Scientist: The target is a bacterial riboflavin kinase: MKFSAHVISGTGKGKKLGFPTLNLEMSEVPEIEEGVYSCFARLGKGGIRVPAVMHFGSRPTLGTEPSCEVHILDHKIALPPQYLTVELADKIRDIRDFGTSEKLAEQLGKDTEAARAMLCVSC

The starting nanobody is: QVQLQESGGGLVQAGGSLRLSCAASGSSFRILEMGWYRQAPGKEREFVAGINLVGTTKYADSVKGRFTISRDNAKNTVYLQMNSLKPEDTAVYYCAVRDNSYLGGLRFSEGSFQYWGQGTQVTVSS

Predicted starting complex, target first:
């Protein structure tokens, strides 16, 4: 499944946990189950295709409203693009409350490692 | 080619338990998803349980609460603990796996398994 959505301002909470994200306009995200997904993201028009993790739904541990957030793996983004094209690959897990922000950050690290395996980054 | 070796099937009385195992070997790629399907005589093959690389599980409604899937990533082995067995659970049980060798296809759909075992018979007598 492939879709495009505009990048919008977010809360910055992922960045504080060491996992900066690009927030997507929710109205442009297709009707899919909430969850955490491995995906590829294309950064704007004509941009390169990079591995990523997409979080679609709330973050109960942080008490946030539902959002769609994409964390780019192994690349630094100096200037956020106007939009992303997302190619969904595999569902990693359901949305969960981890109790503390420290446990959430630990799980985000595991999600990143799972995504690298699912996307065959080192193939 | 990935080779799957199933074990643990057999004959058991209703209310009993069995534990199925399936070891995957021969893959140059990481095993992402492992699962179990079953086929009773005269019926279509149906999904029983699945588990992904990080331990996220899925169960068919007919087995939820009675069956438990688990995996050992170091051994590339999946297990199905089947408790409170009923005659309706009688079937050939098939192990199935998917590795990360395919990057260009639609992988969002459930049940896209590449490799299948030969099956092991489970018979539950009343």
């Amino acid at each position: 499944m492939k879709f495009s959505a505009h990048v919008i301002s977010g809360t910055g909470k992922g960045k504080k946990l060491g996992f900066p994200t690009l927030n997507l306009e929710m109205s442009e995200v297709p009707e899919i189950e909430e969850g955490v997904y491995s995906c590829f993201a294309r950064l704007g028009k004509g941009g390169i295709r990079v591995p990523a993790v997409m979080h679609f739904g709330s973050r109960p541990t942080l008490g946030t409203e539902p959002s769609c957030e994409v964390h780019i793996l192994d690349h630094k983004i100096a200037l956020p693009p106007q939009y992303l094209t997302v190619e969904l690959a595999d569902k990693i897990r359901d949305i969960r409350d981890f109790g503390t922000s420290e446990k959430l950050a630990e799980q985000l690290g595991k999600d990143t490692e799972a995504a690298r395996a699912m996307l065959c980054v080192s193939c | 080619q990935v080779q799957l070796q199933e074990s643990g099937g057999g004959l058991v009385q209703a209310g009993g338990s069995l534990r199925l195992s399936c070891a995957a070997s021969g893959s140059s790629f990481r095993i992402l998803e492992m699962g179990w399907y079953r086929q009773a005589p005269g019926k279509e093959r149906e999904f029983v349980a699945g588990i992904n690389l990080v331990g996220t599980t899925k169960y068919a409604d007919s087995v939820k609460g009675r069956f438990t899937i688990s995996r050992d990533n170091a051994k590339n082995t999946v297990y199905l603990q089947m408790n409170s067995l009923k005659p309706e659970d009688t079937a050939v049980y098939y192990c199935a796996v998917r590795d990360n060798s395919y990057l260009g296809g639609l992988r969002f759909s459930e049940g896209s398994f590449q490799y299948w075992g030969q099956g092991t018979q489970v018979t539950v007598s009343s």

All structures and effects on binding here are computed predictions, not measurements.

The first step, numbering sequentially along each chain, is p.Arg30Tyr + p.Arg98Leu. Binder Arg30 grazes target Ala117, and binder Arg98 forms a salt bridge with target Asp90. Would this variant outcompete the starting design?

Colleague: No, plausibly it would lose, so the start remains the incumbent. No reliable binding pose is predicted. Leucine cannot keep the salt bridge, a likely cost, though the two mutations aren't separated.

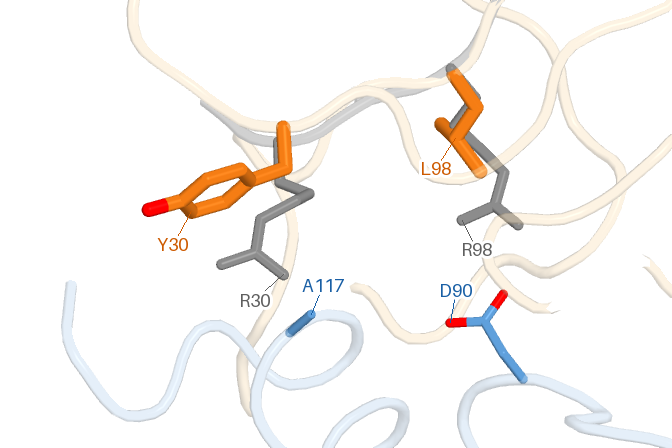
The p.Arg30Tyr + p.Arg98Leu variant on the earlier pose, with old side chains gray, new ones orange, and target Asp90 and Ala117 blue. Here and below, any dashes link polar atoms that lie close in one sampled model; the description keeps to bonds found in a majority of the models.

Scientist: Binder Leu32, in CDR1, rests against target Met118. I'd welcome your opinion on whether p.Leu32Ile pushes affinity up or down.

Colleague: Up, and by a lot, in the prediction. This becomes the incumbent. Isoleucine meets the same methionine, so the contacts don't explain the gain.

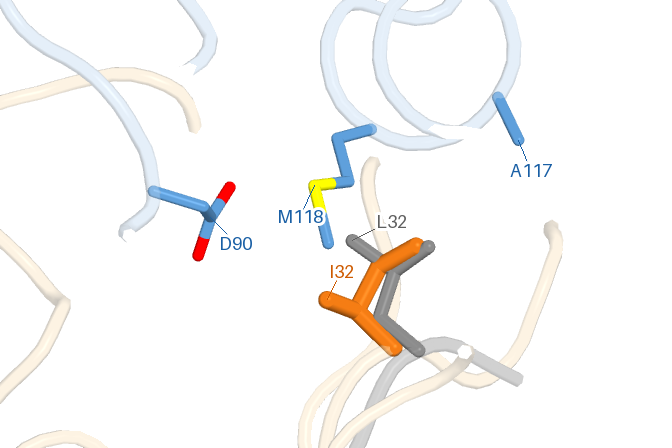
The p.Leu32Ile mutation beside target Asp90, Ala117 and Met118.

Scientist: In CDR3, Leu103 brushes target Leu119, and Phe108 lies against target Tyr37. With p.Leu103Ile + p.Phe108Leu, would you call the binder stronger or weaker?

Colleague: Stronger, as modelled, and both are kept. Binder Ile103 nestles against target Phe40, Leu119 and Cys120, while binder Leu108 only skims target Ala89. Better hydrophobic packing at 103 may outweigh the lost aromatic contact, but neither mutation can take sole credit.

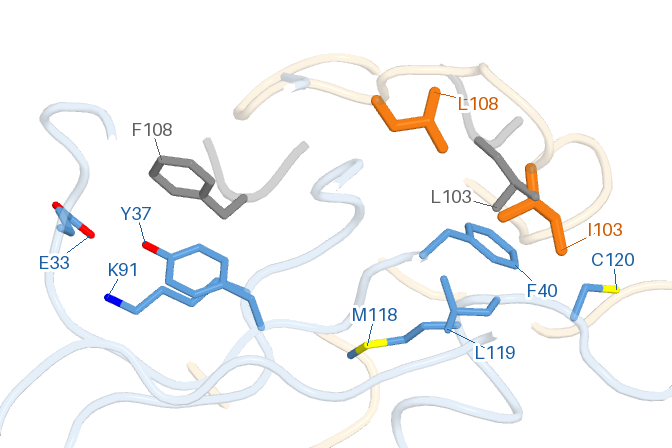
The p.Leu103Ile + p.Phe108Leu mutations with target Tyr37, Phe40, Leu119 and Cys120.

Scientist: Binder Ile32 touches target Met118, binder Glu33 sits near the similarly charged target Asp90, and binder Lys58 has no steady partner. Would p.Ile32Leu + p.Glu33Arg + p.Lys58Trp outcompete the incumbent?

Colleague: Yes, it is predicted to, and all three carry forward. In a shifted pose, Leu32 meets target Ala89, Asp90 and Met118, Arg33 packs and forms a salt bridge with target Asp90, and Trp58 lies on target Lys91. Binder Arg30, Asn52 and Leu53 gain contacts at target Ala117 or Met118, while binder Phe29, Val54 and Asn100 lose contacts. Turning repulsion into attraction probably helps, and might mask a cost of restoring leucine.

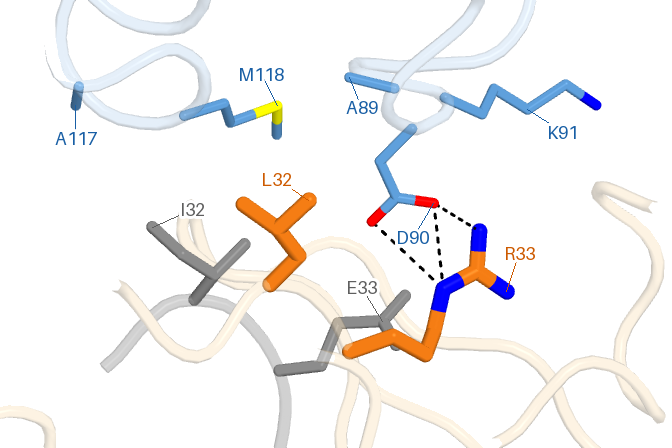
The p.Ile32Leu + p.Glu33Arg mutations with target Ala89, Asp90 and Met118.

Scientist: Binder Leu32 now touches target Ala89, Asp90 and Met118, and Leu53 in CDR2 touches target Ala117 and Met118. Does p.Leu32Tyr + p.Leu53Met push affinity up or down?

Colleague: Sharply down, by prediction. Binder Met53 keeps the same partners, but Tyr32 loses target Met118. The pose moves, and despite some new packing, binder Arg30 and Asn100 lose hydrogen bonds and Ile103 leaves target Phe40. Tyrosine may be too bulky here.

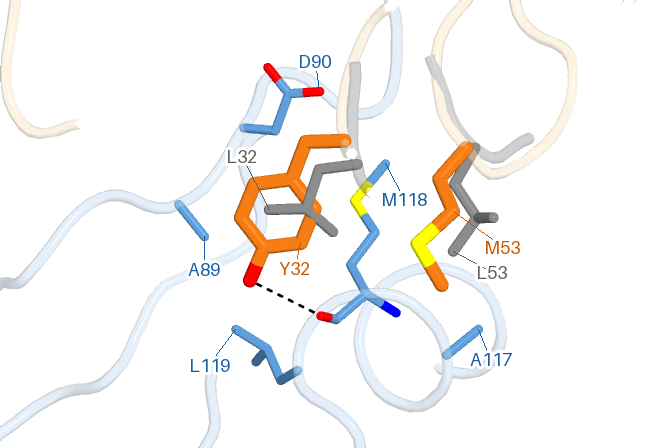
The p.Leu32Tyr + p.Leu53Met mutations with target Ala89, Asp90, Ala117 and Met118.

Scientist: Ser109 in CDR3 has no lasting target contact. Would p.Ser109Asp make a stronger or weaker binder?

Colleague: Neither; the prediction is comparable to before, and the incumbent stays. Aspartate finds no partner either, which probably explains the indifference.

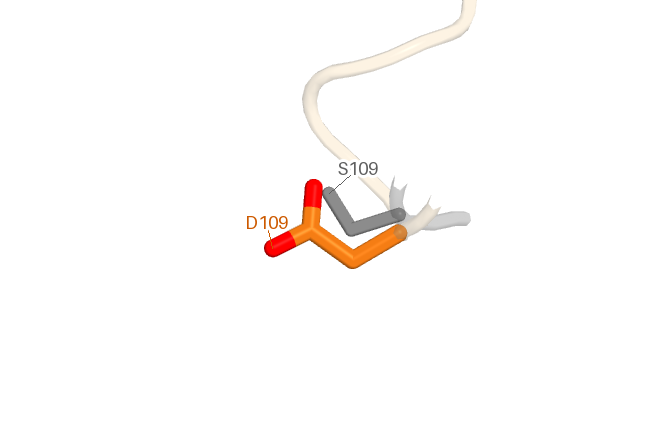
The p.Ser109Asp mutation, with no target residue near enough to draw.

Scientist: Also in CDR3, Asn100 hydrogen-bonds to the backbone of target Met118, while Tyr102 has no stable contact. Would p.Asn100Asp + p.Tyr102Asn outcompete the incumbent?

Colleague: Yes, plausibly it would, and on that prediction it takes over. Neither new residue holds the target steadily. However, binder Arg30 now bonds to the target's Met118 backbone and touches its Cys120, and binder Leu108 settles against target Ala89. The benefit may therefore be indirect.

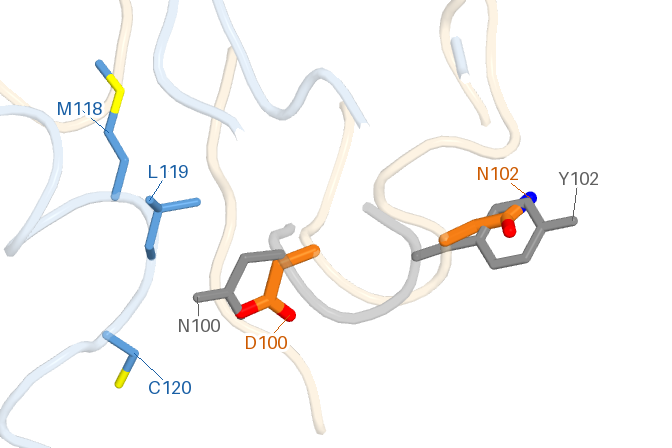
The p.Asn100Asp + p.Tyr102Asn mutations near target Met118, Leu119 and Cys120.

Scientist: Asn52 in CDR2 hydrogen-bonds to the backbone of target Lys91 and Ile92, and both it and binder Leu53 touch target Met118. Which way does p.Asn52Asp + p.Leu53Gln push affinity?

Colleague: Far down, as computed, with no dependable pose. Aspartate lacks asparagine's hydrogen-bond donor and brings negative charge near target Asp90, while glutamine puts a polar group against methionine. Either could be responsible.

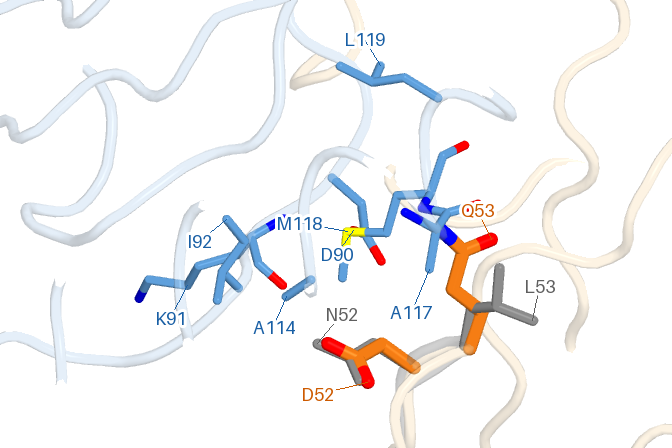
The p.Asn52Asp + p.Leu53Gln variant on the earlier pose, with target Lys91, Ile92 and Met118.

Scientist: Suppose binder Asn52, with those backbone bonds, changes alongside Leu108, which now contacts target Tyr37, Leu88 and Ala89. Is p.Asn52Arg + p.Leu108Phe stronger or weaker?

Colleague: Much weaker, the prediction says, and its placement is uncertain. Arginine is probably too long to reproduce asparagine's bonds. Phenylalanine was accommodated at 108 in earlier designs, though it may fit less well now.

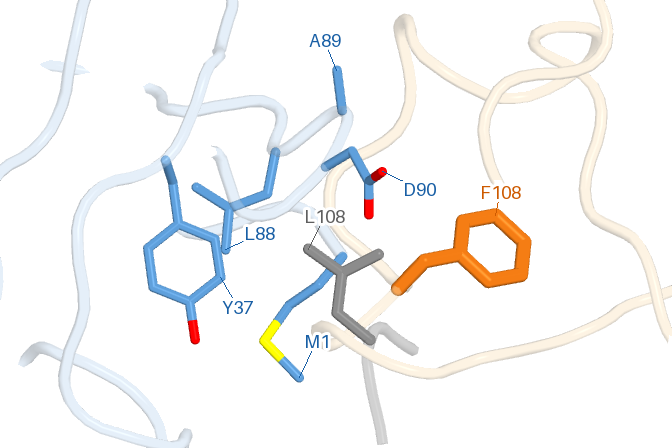
The p.Leu108Phe mutation on the earlier pose, with target Tyr37, Leu88 and Ala89.

Scientist: Trp58 in CDR2 now covers target Lys91, Ile92 and Arg93 and hydrogen-bonds to target Asp94. Gly105 in CDR3 grazes target Met1. Would p.Trp58Asp + p.Gly105Phe outcompete the incumbent?

Colleague: No, it is expected to lose heavily, and no convincing pose emerges. A small aspartate cannot replace tryptophan's broad packing surface, which seems a likely cost, but phenylalanine could also disturb CDR3.

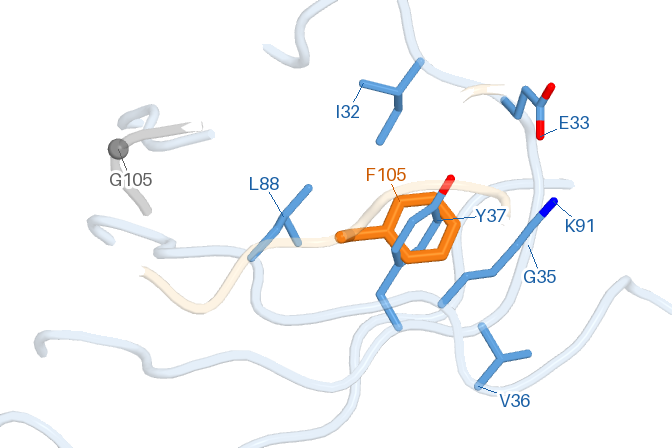
The p.Gly105Phe mutation on the earlier pose, with target Tyr37, Leu88 and Lys91.

Scientist: Binder Ile103 now sits against target Phe40, Glu87 and Ala89, with Gly105 just reaching target Met1. Does p.Ile103Val + p.Gly105Phe move affinity up or down?

Colleague: Down a long way, as modelled. The pose shifts, Val103 retains only target Ala89, and binder Leu108 loses its hold on that residue. Phe105 still only skims target Met1. The shorter valine may underfill its site, although both variants carrying Phe105 fare badly, so the blame is unresolved.

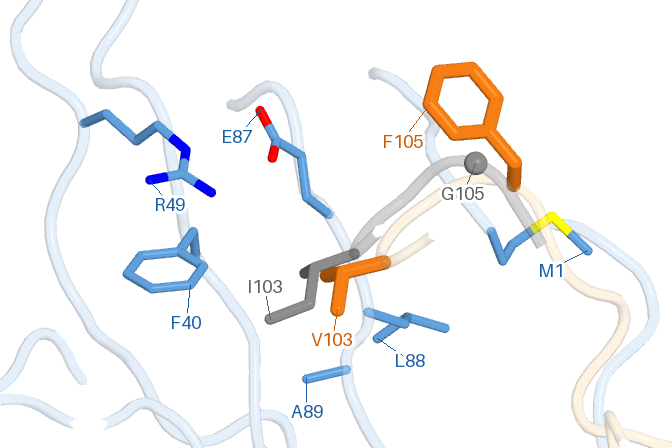
The p.Ile103Val + p.Gly105Phe mutations with target Met1, Phe40, Glu87 and Ala89.

Scientist: Binder Leu53 leans on target Met118. If p.Leu53Phe were made, would the result be stronger or weaker?

Colleague: Far weaker in the prediction, without a trustworthy pose. This mutation stands alone, so the effect is its own. Both residues are hydrophobic, which suggests that the larger, rigid ring doesn't fit.

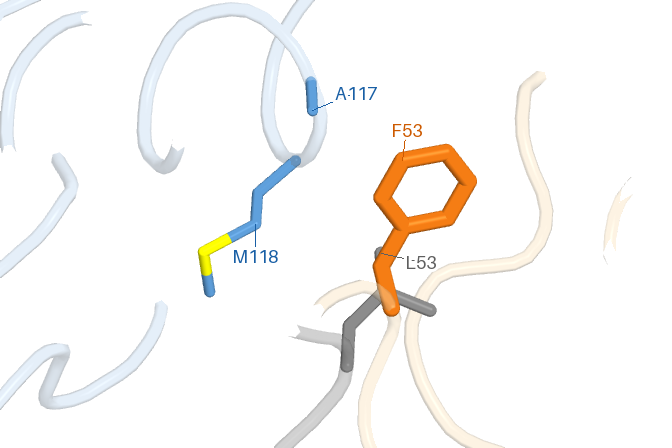
The p.Leu53Phe mutation beside target Ala117 and Met118.

Scientist: Binder Arg30 bonds to the backbone of target Ala117 and Met118 and touches target Cys120. Binder Leu108 meets target Tyr37, Leu88 and Ala89. Would p.Arg30Ala + p.Leu108Phe outcompete the incumbent?

Colleague: No, it is predicted to lose by a wide margin, and it cannot be placed reliably. Alanine has no side-chain donors for the end of that target helix, so an anchor is probably gone. Crowding from Phe108 may contribute.

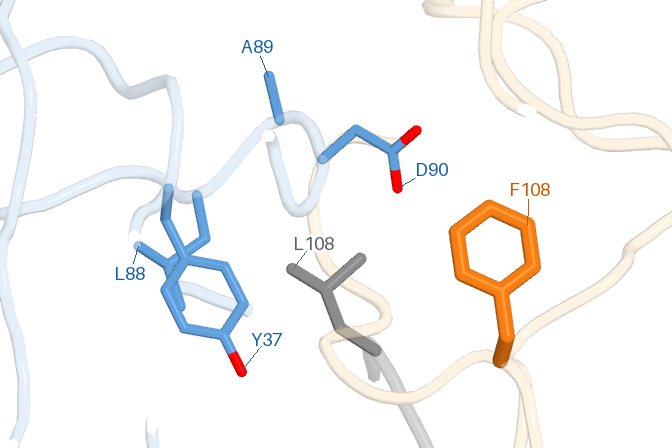
The p.Leu108Phe mutation on the earlier pose, beside target Tyr37, Leu88, Ala89 and Asp90.

Scientist: Binder Arg30 holds that helix end, Arg98 pairs with target Asp90, and Gly105 brushes target Met1. What's your opinion on p.Arg30Leu + p.Arg98Tyr + p.Gly105Leu: affinity up or down?

Colleague: Steeply down, as computed, with no settled pose. Losing both arginines would remove hydrogen bonds and a salt bridge together. That is a plausible cause, though replacing the glycine could matter too.

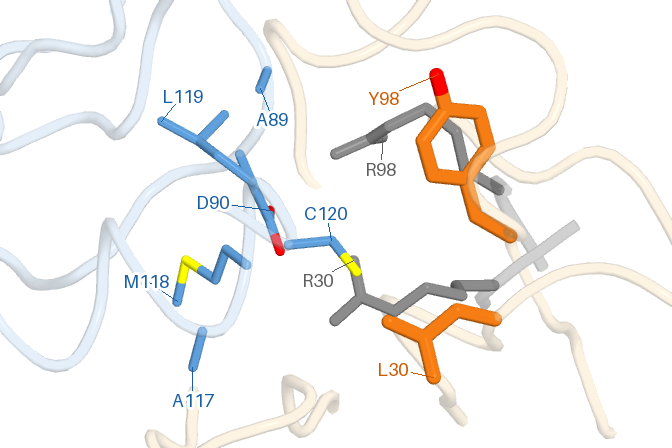
The p.Arg30Leu + p.Arg98Tyr mutations with target Asp90, Ala117, Met118 and Cys120.

Scientist: Back to binder Ile103, against target Phe40, Glu87 and Ala89. Would you call p.Ile103Asn stronger or weaker?

Colleague: Much weaker, by prediction. Asn103 makes no steady contact. Binder Gly104 loses its backbone bonds to target Lys2 and Leu88, and binder Leu32 leaves target Met118, although Arg98 gains a bond to the target's Ala89 backbone. I infer that hydrophobic packing at 103 positions the neighbouring backbone for hydrogen bonding.

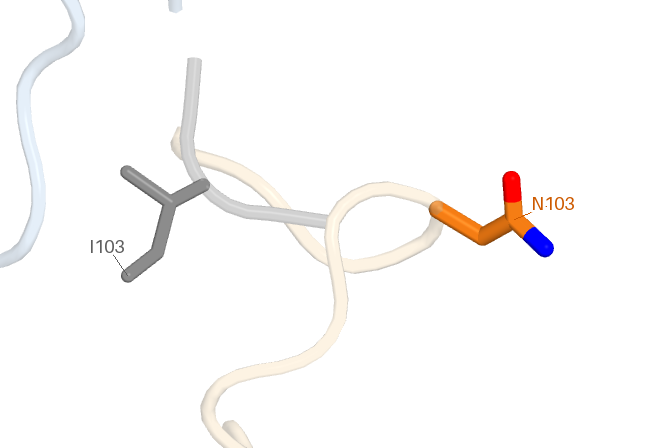
The p.Ile103Asn mutation, with the old binder laid onto the new pose and no target residue near enough to draw.

Scientist: Binder Leu32 touches target Ala89 and Met118. Backbone to backbone, binder Gly104 bonds with target Met1, Lys2 and Leu88, and binder Leu106 with target Met1. Would p.Leu32Trp + p.Gly104Asn + p.Leu106Ile outcompete the incumbent?

Colleague: No, it is expected to fall far behind, with no clear pose. Tryptophan may overfill its site, and the other mutations may distort the loop. Even backbone bonds depend on side chains, since glycine permits bends and close approaches that other residues resist.

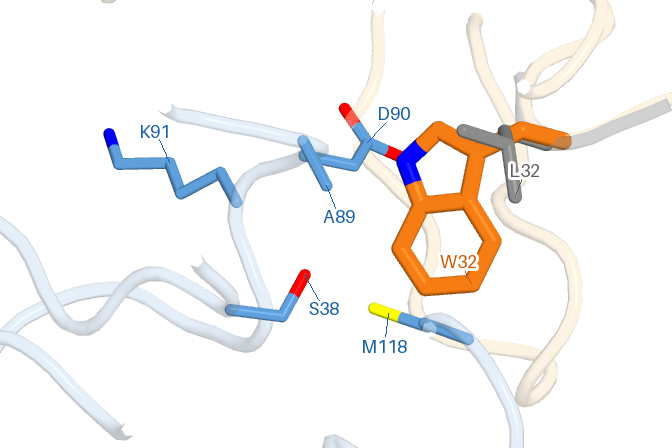
The p.Leu32Trp mutation on the earlier pose, with target Ala89, Asp90 and Met118.

Scientist: Binder Arg98 has its salt bridge to target Asp90, and binder Gly104 has those backbone bonds. Does p.Arg98Lys + p.Gly104Asp push affinity up or down?

Colleague: Far down in the prediction, and the pose is unresolved. Lysine keeps the charge but changes reach and bonding geometry. Aspartate may crowd the backbone pairing or repel target Glu87. These explanations can't be separated here.

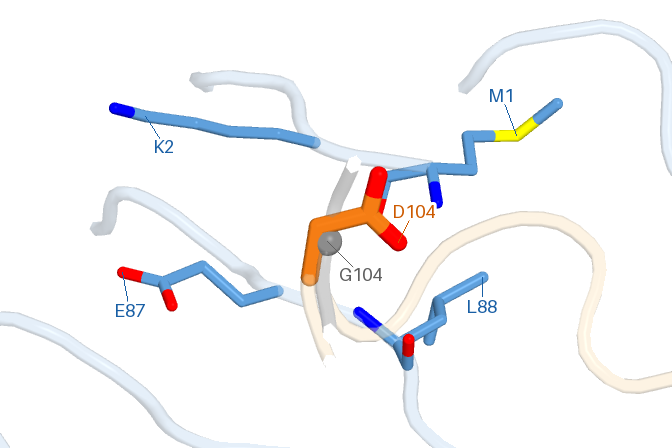
The p.Gly104Asp mutation on the earlier pose, with target Met1, Lys2, Glu87 and Leu88.

Scientist: Binder Leu32 rests on target Ala89 and Met118, while binder Arg33 both packs against target Asp90 and pairs with its charge. Would p.Leu32Phe + p.Arg33Lys be stronger or weaker?

Colleague: Much weaker, as modelled. Phe32 keeps both partners and adds target Asp90, while Lys33 keeps the salt bridge without the packing. Binder Arg98 gains a backbone bond to target Ala89, but Leu108 loses that residue and Ile103 loses target Glu87. Extra bulk or the shorter cation may unsettle the fit, though these modest changes hardly explain so large a drop.

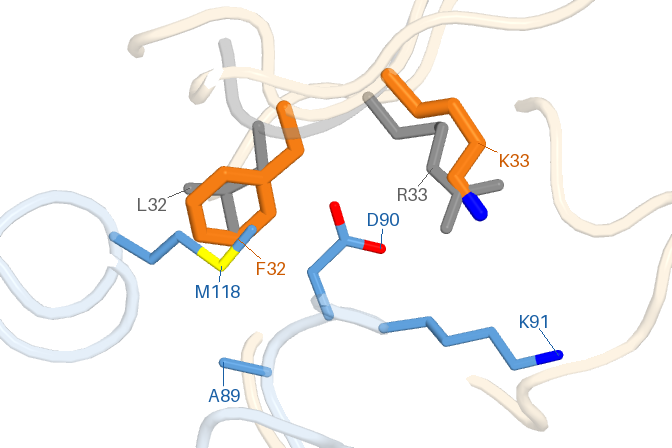
The p.Leu32Phe + p.Arg33Lys mutations with target Ala89, Asp90 and Met118.

Scientist: Which design comes out best overall?

Colleague: The one carrying p.Glu33Arg + p.Lys58Trp + p.Asn100Asp + p.Tyr102Asn + p.Leu103Ile + p.Phe108Leu. It is predicted to bind far better than the start, with a confidently modelled interface.

Its sequence is: QVQLQESGGGLVQAGGSLRLSCAASGSSFRILRMGWYRQAPGKEREFVAGINLVGTTWYADSVKGRFTISRDNAKNTVYLQMNSLKPEDTAVYYCAVRDDSNIGGLRLSEGSFQYWGQGTQVTVSS

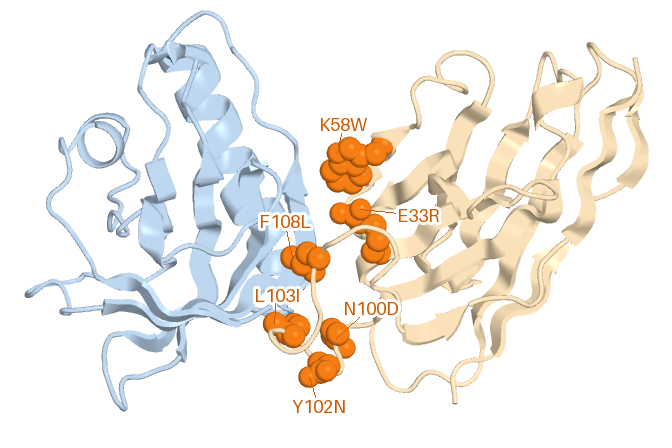
The whole final complex, with the target pale blue, the binder pale orange and side chains that differ from the start as orange spheres.

Scientist: So what does this target want from a binder?

Colleague: The predictions favor gripping the target strand from Glu87 to Arg93 and the helix end around Met118. Binder Arg33 and Arg98 supply positive charge for target Asp90, and binder Arg30 bonds to the helix backbone. In CDR2, the small, neutral Asn52 and Thr56 bond to the strand's backbone, while Trp58 spreads a broad ring over it.

They also favor aliphatic packing: binder Leu32, Leu53 and Val54 around target Met118, Ile103 against target Phe40, and Leu108 against target Tyr37 and Leu88. Isoleucine at 32 also does well in an earlier background. Binder Gly104 and Leu106 pair with the backbone at the target's N-terminus.

The clearest things to avoid are phenylalanine at binder position 53 and asparagine at 103. Less certainly, because those mutations come in combinations, the predictions disfavor aromatics at 32 or 108, side chains on the glycines at 104 and 105, and replacing Asn52, Trp58 or the interface arginines.